# Designing a minibinder for a Kribbella helix-turn-helix protein

The target is a helix-turn-helix domain-containing protein from Kribbella.

Target sequence: MSELERTRLEDLLGEPLIAPDPLIDVKQAAAVLGLTPSAVRSLLRSGVLPHEEPADGRRPTRTMRLAQVLAWAKEPSRITVAVAAGILGESATAVHRLTAVRLLNWYGGLLPLDRGEVEKLVTRRRDWLTLAEAASALRVSPEEVHDLLRSGALTHTSDVSRPVDQEQLPRSV

Starting binder sequence: SEFQEIAARIQAGGLSDEEVADLQERVDRLQDEGELTEAEVDELDDLFAEHRVAKAEAEERQAAQ

In silico complex, binder last:
Amino acid sequence: MSELERTRLEDLLGEPLIAPDPLIDVKQAAAVLGLTPSAVRSLLRSGVLPHEEPADGRRPTRTMRLAQVLAWAKEPSRITVAVAAGILGESATAVHRLTAVRLLNWYGGLLPLDRGEVEKLVTRRRDWLTLAEAASALRVSPEEVHDLLRSGALTHTSDVSRPVDQEQLPRSV
Amino acid sequence: SEFQEIAARIQAGGLSDEEVADLQERVDRLQDEGELTEAEVDELDDLFAEHRVAKAEAEERQAAQ
């Protein structure tokens, strides 16, 4: 760990990093993860983020190992439905539909989606055409594109709004 | 069967986030115990996703009023 990385981590924790793997509290974990304390408590309640249960129940609780929190932060970046919707340019309902058709994995909890997977889908969707775009590319009506998809002459993507992968279309000069 | 009971609960709809989490934990446990097939788990996952879509659609209707 570089001196700069150590300084940033100490600033987030609000204390010097003396022990190699200290126990930290919800506020510190929230700062490290870039989440609210409420979100961290939900992750703890769901078991997604591991913790040690306090023995006497009334003490201020430093219950999470810093190393486990940092390891969780390094997993594929977990994001909310709202953040994913922003990246995709879609509604929250549309994001849920993408999980229903398995174009995105659903990990549950407060951060149920993976930023890397969402960004990869953005890239993949650039090659998928809307019905209108496919009709223009094939120089046919949108109704004829519909017929080609229904017959299987064109393979439908799982994305209802972008049903035609342009790779299956003739190349143009 | 456990599969049919869980599927019926999800299909009925109106589950709170806590109820969904409890059902998901139950599905995970049954899968680990070998009480659900891979196909049954896949179908339950689809039902959970449809529940999320329906809930999001309902929230959008509420927000638009």
């Amino acid at each position: 760990m570089s001196e700069l990385e150590r300084t940033r981590l100490e600033d987030l924790l609000g204390e010097p990093l003396i022990a190699p793997d200290p126990l930290i509290d919800v506020k510190q974990a929230a700062a490290v993860l870039g989440l609210t304390p409420s979100a961290v408590r939900s992750l703890l309640r769901s078991g997604v983020l591991p913790h040690e249960e306090p023995a006497d129940g009334r003490r201020p609780t430093r219950t999470m190992r810093l190393a486990q929190v940092l390891a969780w932060a390094k997993e594929p970046s977990r994001i909310t439905v709202a953040v994913a919707a922003g990246i995709l340019g879609e509604s929250a309902t549309a994001v849920h539909r993408l999980t229903a058709v398995r174009l995105l994995n659903w990990y549950g909890g407060l951060l149920p989606l993976d930023r890397g997977e969402v960004e990869k889908l953005v890239t993949r969707r650039r090659d998928w055409l809307t019905l209108a775009e496919a009709a223009s590319a094939l120089r046919v009506s949108p109704e004829e594109v519909h017929d080609l998809l229904r017959s299987g002459a064109l393979t439908h993507t799982s994305d209802v709004s972008r049903p035609v992968d342009q790779e299956q279309l003739p190349r143009s000069v | 069967s456990e599969f049919q009971e869980i599927a019926a609960r999800i299909q009925a709809g109106g589950l709170s986030d806590e109820e969904v989490a409890d059902l998901q934990e139950r599905v995970d446990r049954l899968q680990d115990e070998g009480e659900l097939t891979e196909a049954e788990v896949d179908e339950l996952d689809d039902l959970f996703a449809e529940h999320r879509v329906a809930k999001a659609e309902a929230e959008e209707r509420q927000a638009a009023q």

Every structure and binding outcome described here is computed, not measured.

## Binder helix 3 and the target surface around H96

Round 1 tests R52→H, which in silico should sharply lower affinity for the target. R52, on the binder's third helix, lies against target H96 and W106 and hydrogen-bonds to target T99. The variant cannot be placed reliably on the target, perhaps because histidine is too short to span these residues. The starting design remains the parent sequence.

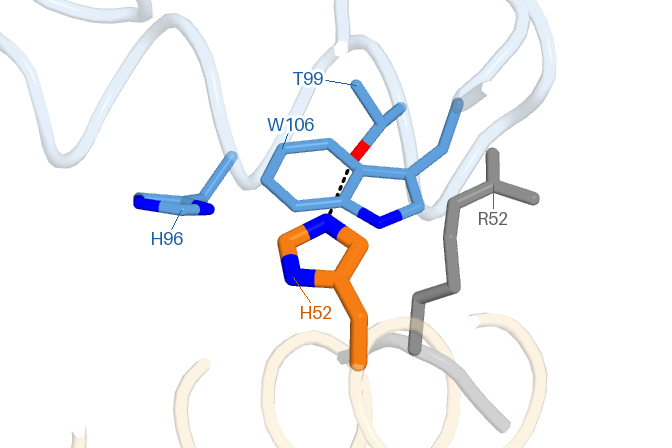
R52→H beside target H96, T99 and W106, with the old side chain gray, the new one orange and target residues blue. Dashes in these pictures mark polar contacts in a single prediction; some don't hold up in repeat predictions, and the text doesn't count them.

Round 2 examines A49→H, and the predicted result is a large loss relative to the parent sequence. A49 sits one helical turn before R52 and rests against target A100. No dependable binding mode emerges with histidine, which suggests that this meeting of methyl groups leaves little room for a ring. A49 is retained.

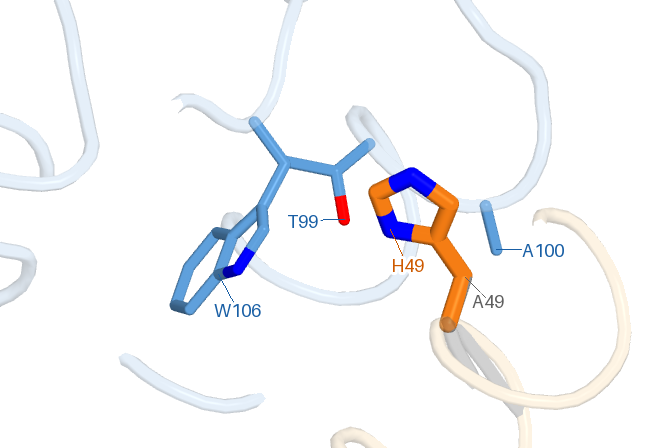
A49→H near target T99, A100 and W106, with the variant overlaid on the parent pose.

In round 3, with Q62→E in place, the modelled binder engages the target about as well as before. Position 62 lies near the far end of helix 3, where neither side chain keeps a steady contact with the target. The added charge seems to matter little, and the mutation is set aside.

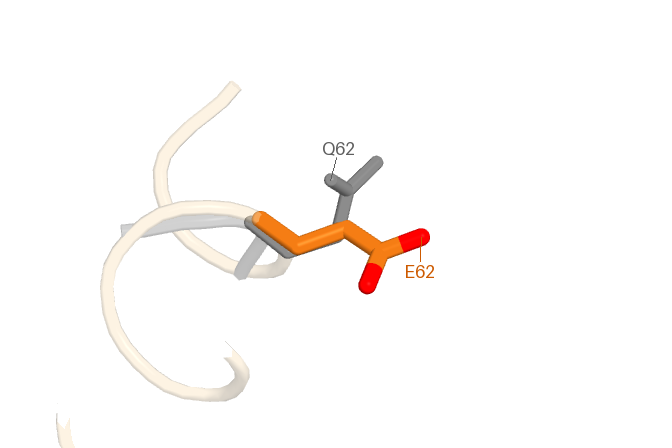
Q62→E, with no target residue close enough to be drawn.

Round 4 applies D45→H, A49→L and E57→L together, and predicted binding falls steeply. On the parent's helix 3, D45 grazes target R102, A49 meets target A100, and E57 lies against target T93 while forming a salt bridge with target R97. The variant has no well-defined position on the target and is dropped. Crowding at 49 and the missing charge at 57 are both plausible causes, but this round cannot separate the mutations.

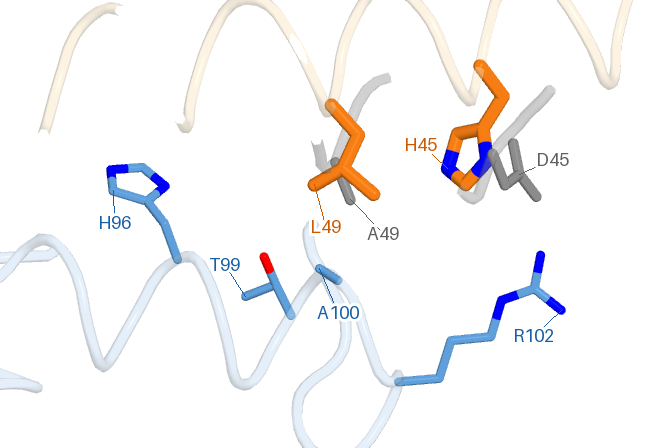
A49→L and D45→H near target H96, T99, A100 and R102.

## Around target T93

Round 5 introduces A56→S, which the calculations suggest should raise affinity. The alanine on helix 3 simply rests against target T93. Serine keeps that contact, hydrogen-bonds to both the side chain and the backbone of T93, and also touches target H96. Binder E60 gains a hydrogen bond to the T93 backbone as well. A hydroxyl appears to suit this spot because it finds polar partners while adding little bulk. This variant becomes the parent sequence.

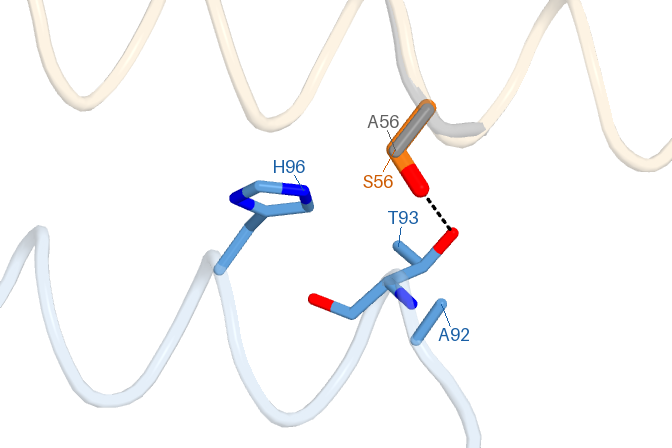
A56→S beside target A92, T93 and H96.

For V53→E, in round 6, the computed result is a heavy loss of binding. V53 of helix 3 nestles against target H96 and R97. Glutamate might seem a natural partner for that arginine, yet the variant finds no convincing fit. The site probably needs compact nonpolar packing, and a partly buried carboxylate is costly unless it is well paired. Valine stays.

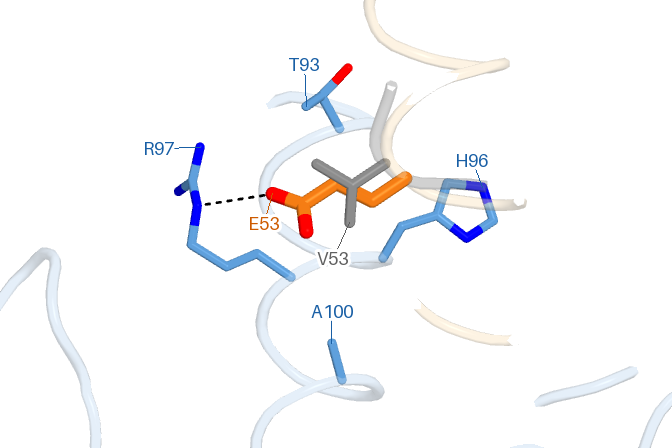
V53→E among target T93, H96, R97 and A100.

With E60→D in round 7, the target is predicted to be engaged about as well as by the parent sequence. The shorter aspartate, late in helix 3, still hydrogen-bonds to the side chain of target T93 but loses the bond to its backbone. Binder S56 also loses touch with target H96. Those lost contacts appear dispensable, but the mutation offers no advantage and E60 is kept.

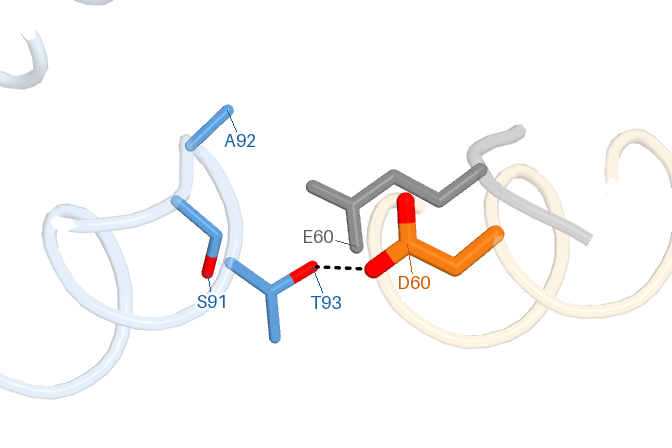
E60→D near target S91, A92 and T93.

If D45→E, A49→G and R52→L are combined, as in round 8, modelled binding drops sharply. In the parent, D45 only brushes target S38 and R45, while A49 and R52 hold their usual contacts. Glycine removes the methyl group facing target A100 and tends to weaken helices, and leucine cannot replace arginine's hydrogen bond to target T99. No reliable complex is obtained and the set is discarded, with the share of each mutation unknown.

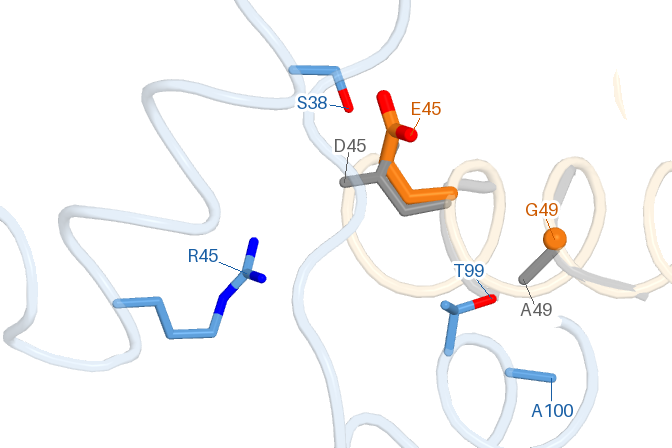
D45→E and A49→G near target S38, R45, T99 and A100, overlaid on the parent pose.

Round 9 tries S56→M, which in silico should greatly reduce affinity. Methionine lacks the hydroxyl that bonds to target T93, and the variant's placement becomes uncertain. Alanine also lacks a hydroxyl yet is accommodated, so methionine's size is the likelier problem. S56 remains.

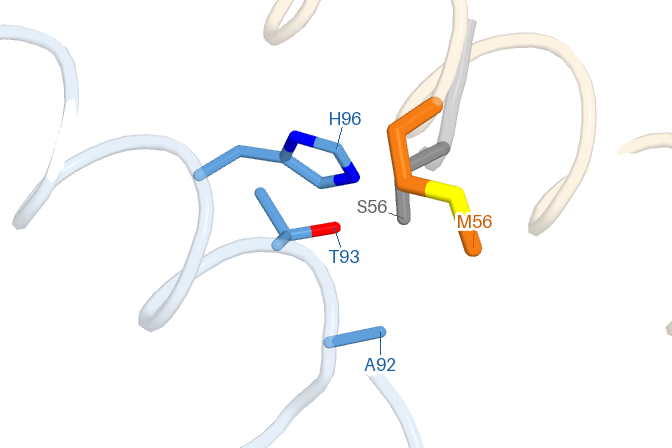
S56→M beside target A92, T93 and H96.

## Around target A100 and W106

Round 10 examines A49→S, and the prediction is a loss relative to the parent sequence. Serine still rests against target A100 but gains no hydrogen bond, so the contacts alone do not explain the decline. An unpaired hydroxyl against a nonpolar surface may be the cost, whereas at position 56 the same substitution finds polar partners. Alanine is kept.

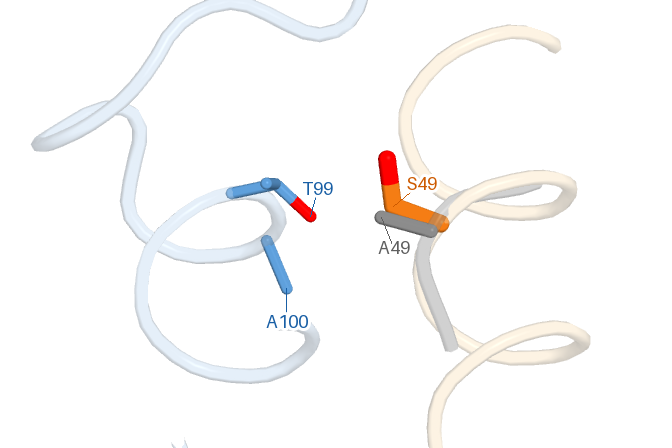
A49→S beside target T99 and A100.

With R52→T in round 11, computed engagement of the target is far poorer. No trustworthy arrangement replaces the one in which arginine touches target H96, T99 and W106. Threonine can form hydrogen bonds but presumably cannot reach across this surface, and the parent sequence stands.

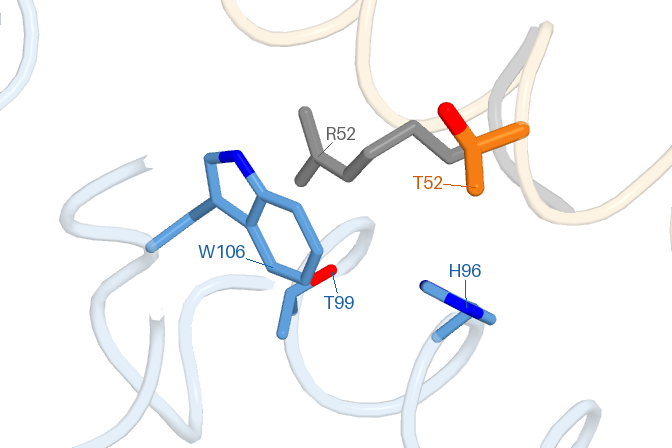
R52→T near target H96, T99 and W106, overlaid on the parent pose.

When round 12 applies D28→N, A49→R and E60→N, predicted binding goes down steeply. On helix 2, D28 touches target P37 and forms a salt bridge with target R41, whereas N28 holds no steady contact. Binder R49 hydrogen-bonds to the backbone of target T99 and lies against target A100 and R102, bringing positive charges close together. Binder N60 keeps the bond to the side chain of target T93 but not to its backbone.

The binder also shifts. Its D45 gains a salt bridge with target R102, while its Q31 loses a hydrogen bond to target R41 and its D42 loses a salt bridge with target R45. Charge repulsion and lost pairings may outweigh the new contacts, though no single mutation can be blamed. None is carried forward.

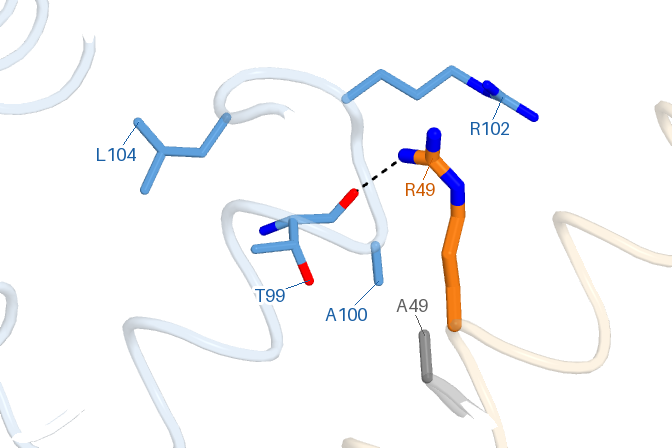
A49→R among target T99, A100, R102 and L104.

Round 13 makes R52→I, which is expected to lower affinity drastically. Isoleucine is hydrophobic enough for target W106, but it is short and cannot bond to target T99, and the variant has no settled position. Since histidine and threonine fare similarly, the site seems to need arginine's combination of length and a charged, hydrogen-bonding tip. R52 is retained.

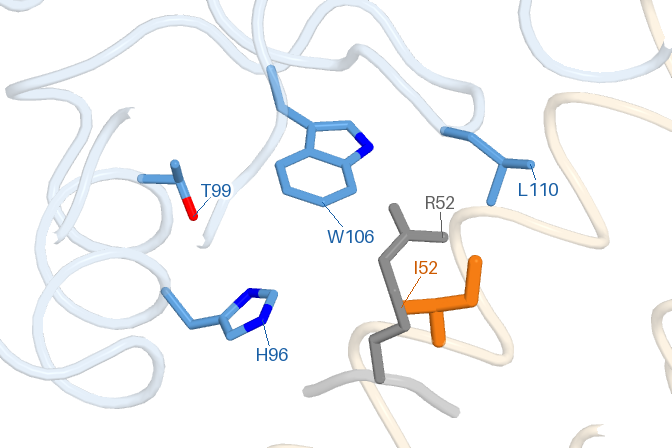
R52→I near target H96, T99, W106 and L110.

## Binder helices 1 and 2 and the start of helix 3

Round 14 examines Q4→E, I6→V and D42→Y together, and the modelled result is a gain over the parent sequence. Positions 4 and 6, on helix 1, make no lasting target contact before or after. Early in helix 3, D42 gives up its salt bridge with target R45, and the tyrosine instead lies against target R102, hydrogen-bonding to it through both side chain and backbone. Aromatic rings pair well with arginine, so Y42 is a plausible contributor, but it is not tested alone. All three mutations enter the parent sequence.

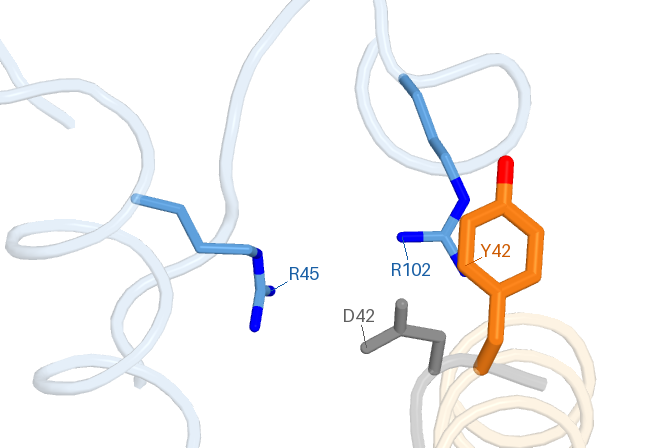
D42→Y near target R45 and R102.

With D28→T, Q31→S and D45→A in round 15, the target is engaged far less well in the prediction. In the parent, D28 rests on target P37, Q31 skims target R41, and D45 skims target R102. These contacts look modest, yet the variant cannot be positioned with confidence. Removing acidic groups opposite an arginine-rich surface may be responsible, although the individual effects are unresolved. The parent sequence is unchanged.

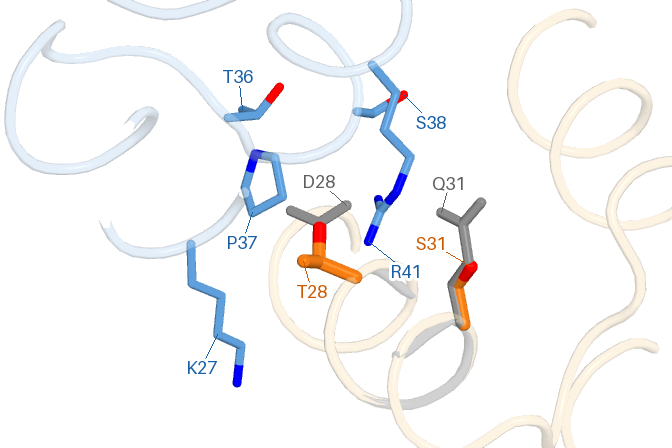
D28→T and Q31→S near target K27, T36, P37, S38 and R41, overlaid on the parent pose.

If Q31→L is applied, as in round 16, computed binding goes up. The glutamine on helix 2 has only a glancing contact with target R41, and leucine has no steady target contact at all. The differences appear elsewhere: binder V41 now rests against target R41, and binder Y42 leaves target R102 to lie against target R41 and R45. The benefit seems indirect, perhaps arising from how helices 2 and 3 settle together. L31 joins the parent sequence.

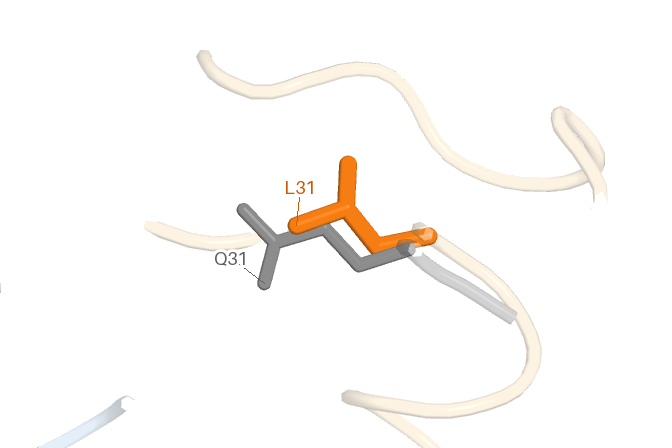
Q31→L, with no target residue close enough to be drawn.

Round 17 tests L31→F, which in silico should leave affinity about the same. The larger ring reaches target R59, which leucine does not, but the added contact brings no evident benefit. Either hydrophobic side chain seems acceptable, and leucine stays.

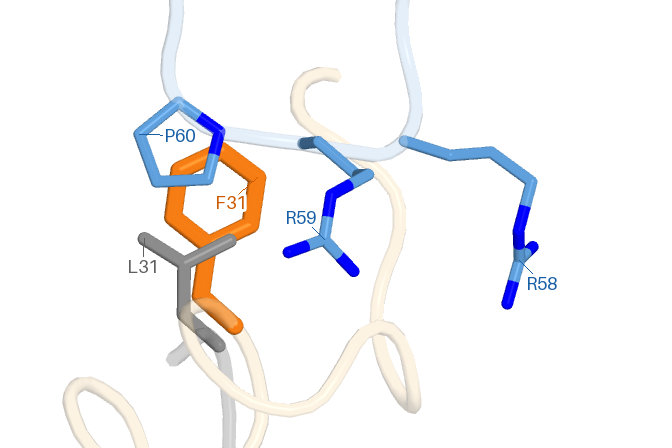
L31→F near target R58, R59 and P60.

Round 18 examines D28→Y, E38→Q and E60→K, and the predicted result is a large loss. In the parent, D28 touches target P37 and pairs with target R41, E38 at the start of helix 3 rests on target T61, and E60 bonds to target T93. The variant yields no reliable complex and is not kept. Its shift toward positive charge may suit this basic surface poorly, though the mutations cannot be judged separately.

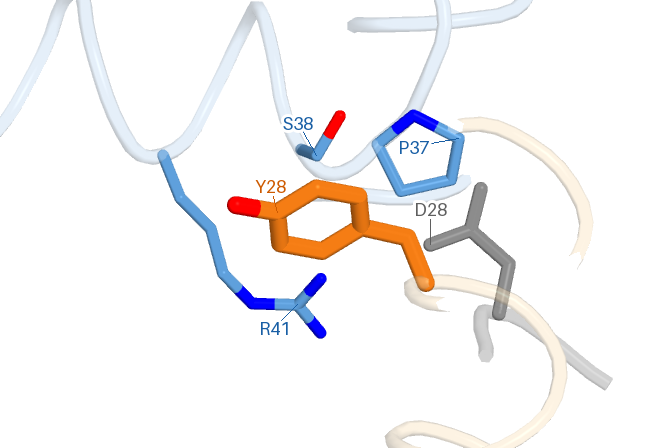
D28→Y near target P37, S38 and R41.

With E2→T in round 19, the modelled binder engages the target about as well as the parent sequence does. Neither side chain at this helix 1 position makes a steady target contact, consistent with the lack of effect. E2 is retained.

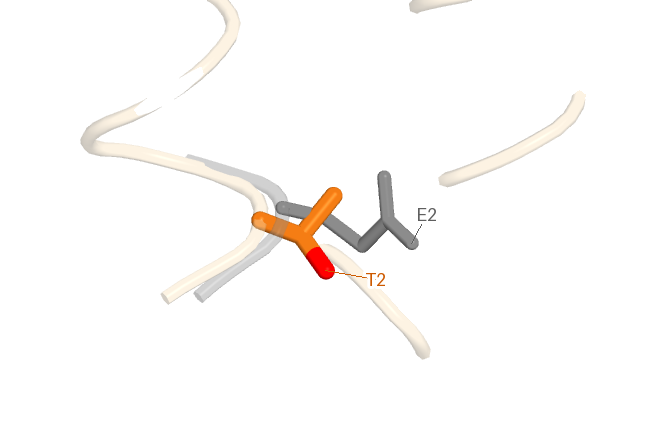
E2→T, with no target residue close enough to be drawn.

## The complete interface

The best design is the round 16 variant, which carries Q4→E, I6→V, Q31→L, D42→Y and A56→S. It is predicted to bind far better than the starting design, with a confidently modelled interface.

Final binder sequence: SEFEEVAARIQAGGLSDEEVADLQERVDRLLDEGELTEAEVYELDDLFAEHRVAKSEAEERQAAQ

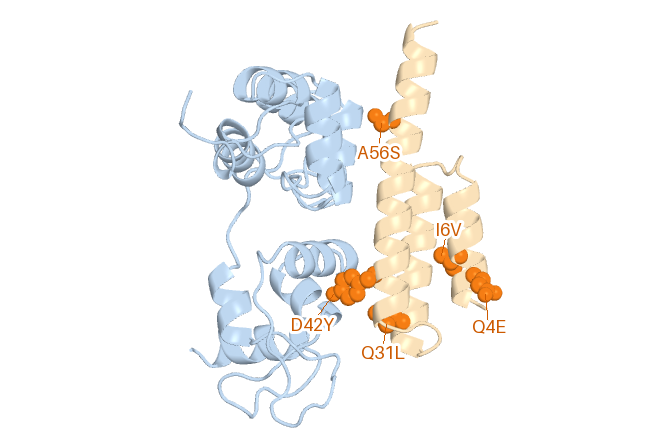
The whole final complex, with the target pale blue, the binder pale orange and the side chains that differ from the start as orange spheres.

The predictions favor a binder whose third helix fits closely along the target from T93 to A100. They call for alanine at binder position 49 against target A100, arginine at 52 reaching target H96, T99 and W106, and a compact nonpolar valine at 53 against target H96 and R97. At 56 they prefer a small hydroxyl that bonds to target T93, supported by glutamate or aspartate at 60.

Around this core, the favored design meets the target's positive charges with acids: binder D28 and D45 pair with target R41, binder D32 with target K27, binder D46 with target R45 and R102, and binder E57 with target R97. Binder V41 and Y42 add packing against target R41, Y42 also lies on target R45, and a hydrophobic residue at binder position 31 appears to help indirectly. The acidic pairings and the packing at 41 and 42 are less certain guides, since none of these positions is mutated alone.

The predictions argue against bulk at binder positions 49 and 56, a hydroxyl at 49, shorter side chains at 52, an acid at 53, and, more tentatively, removing several acidic groups that face the target's arginines.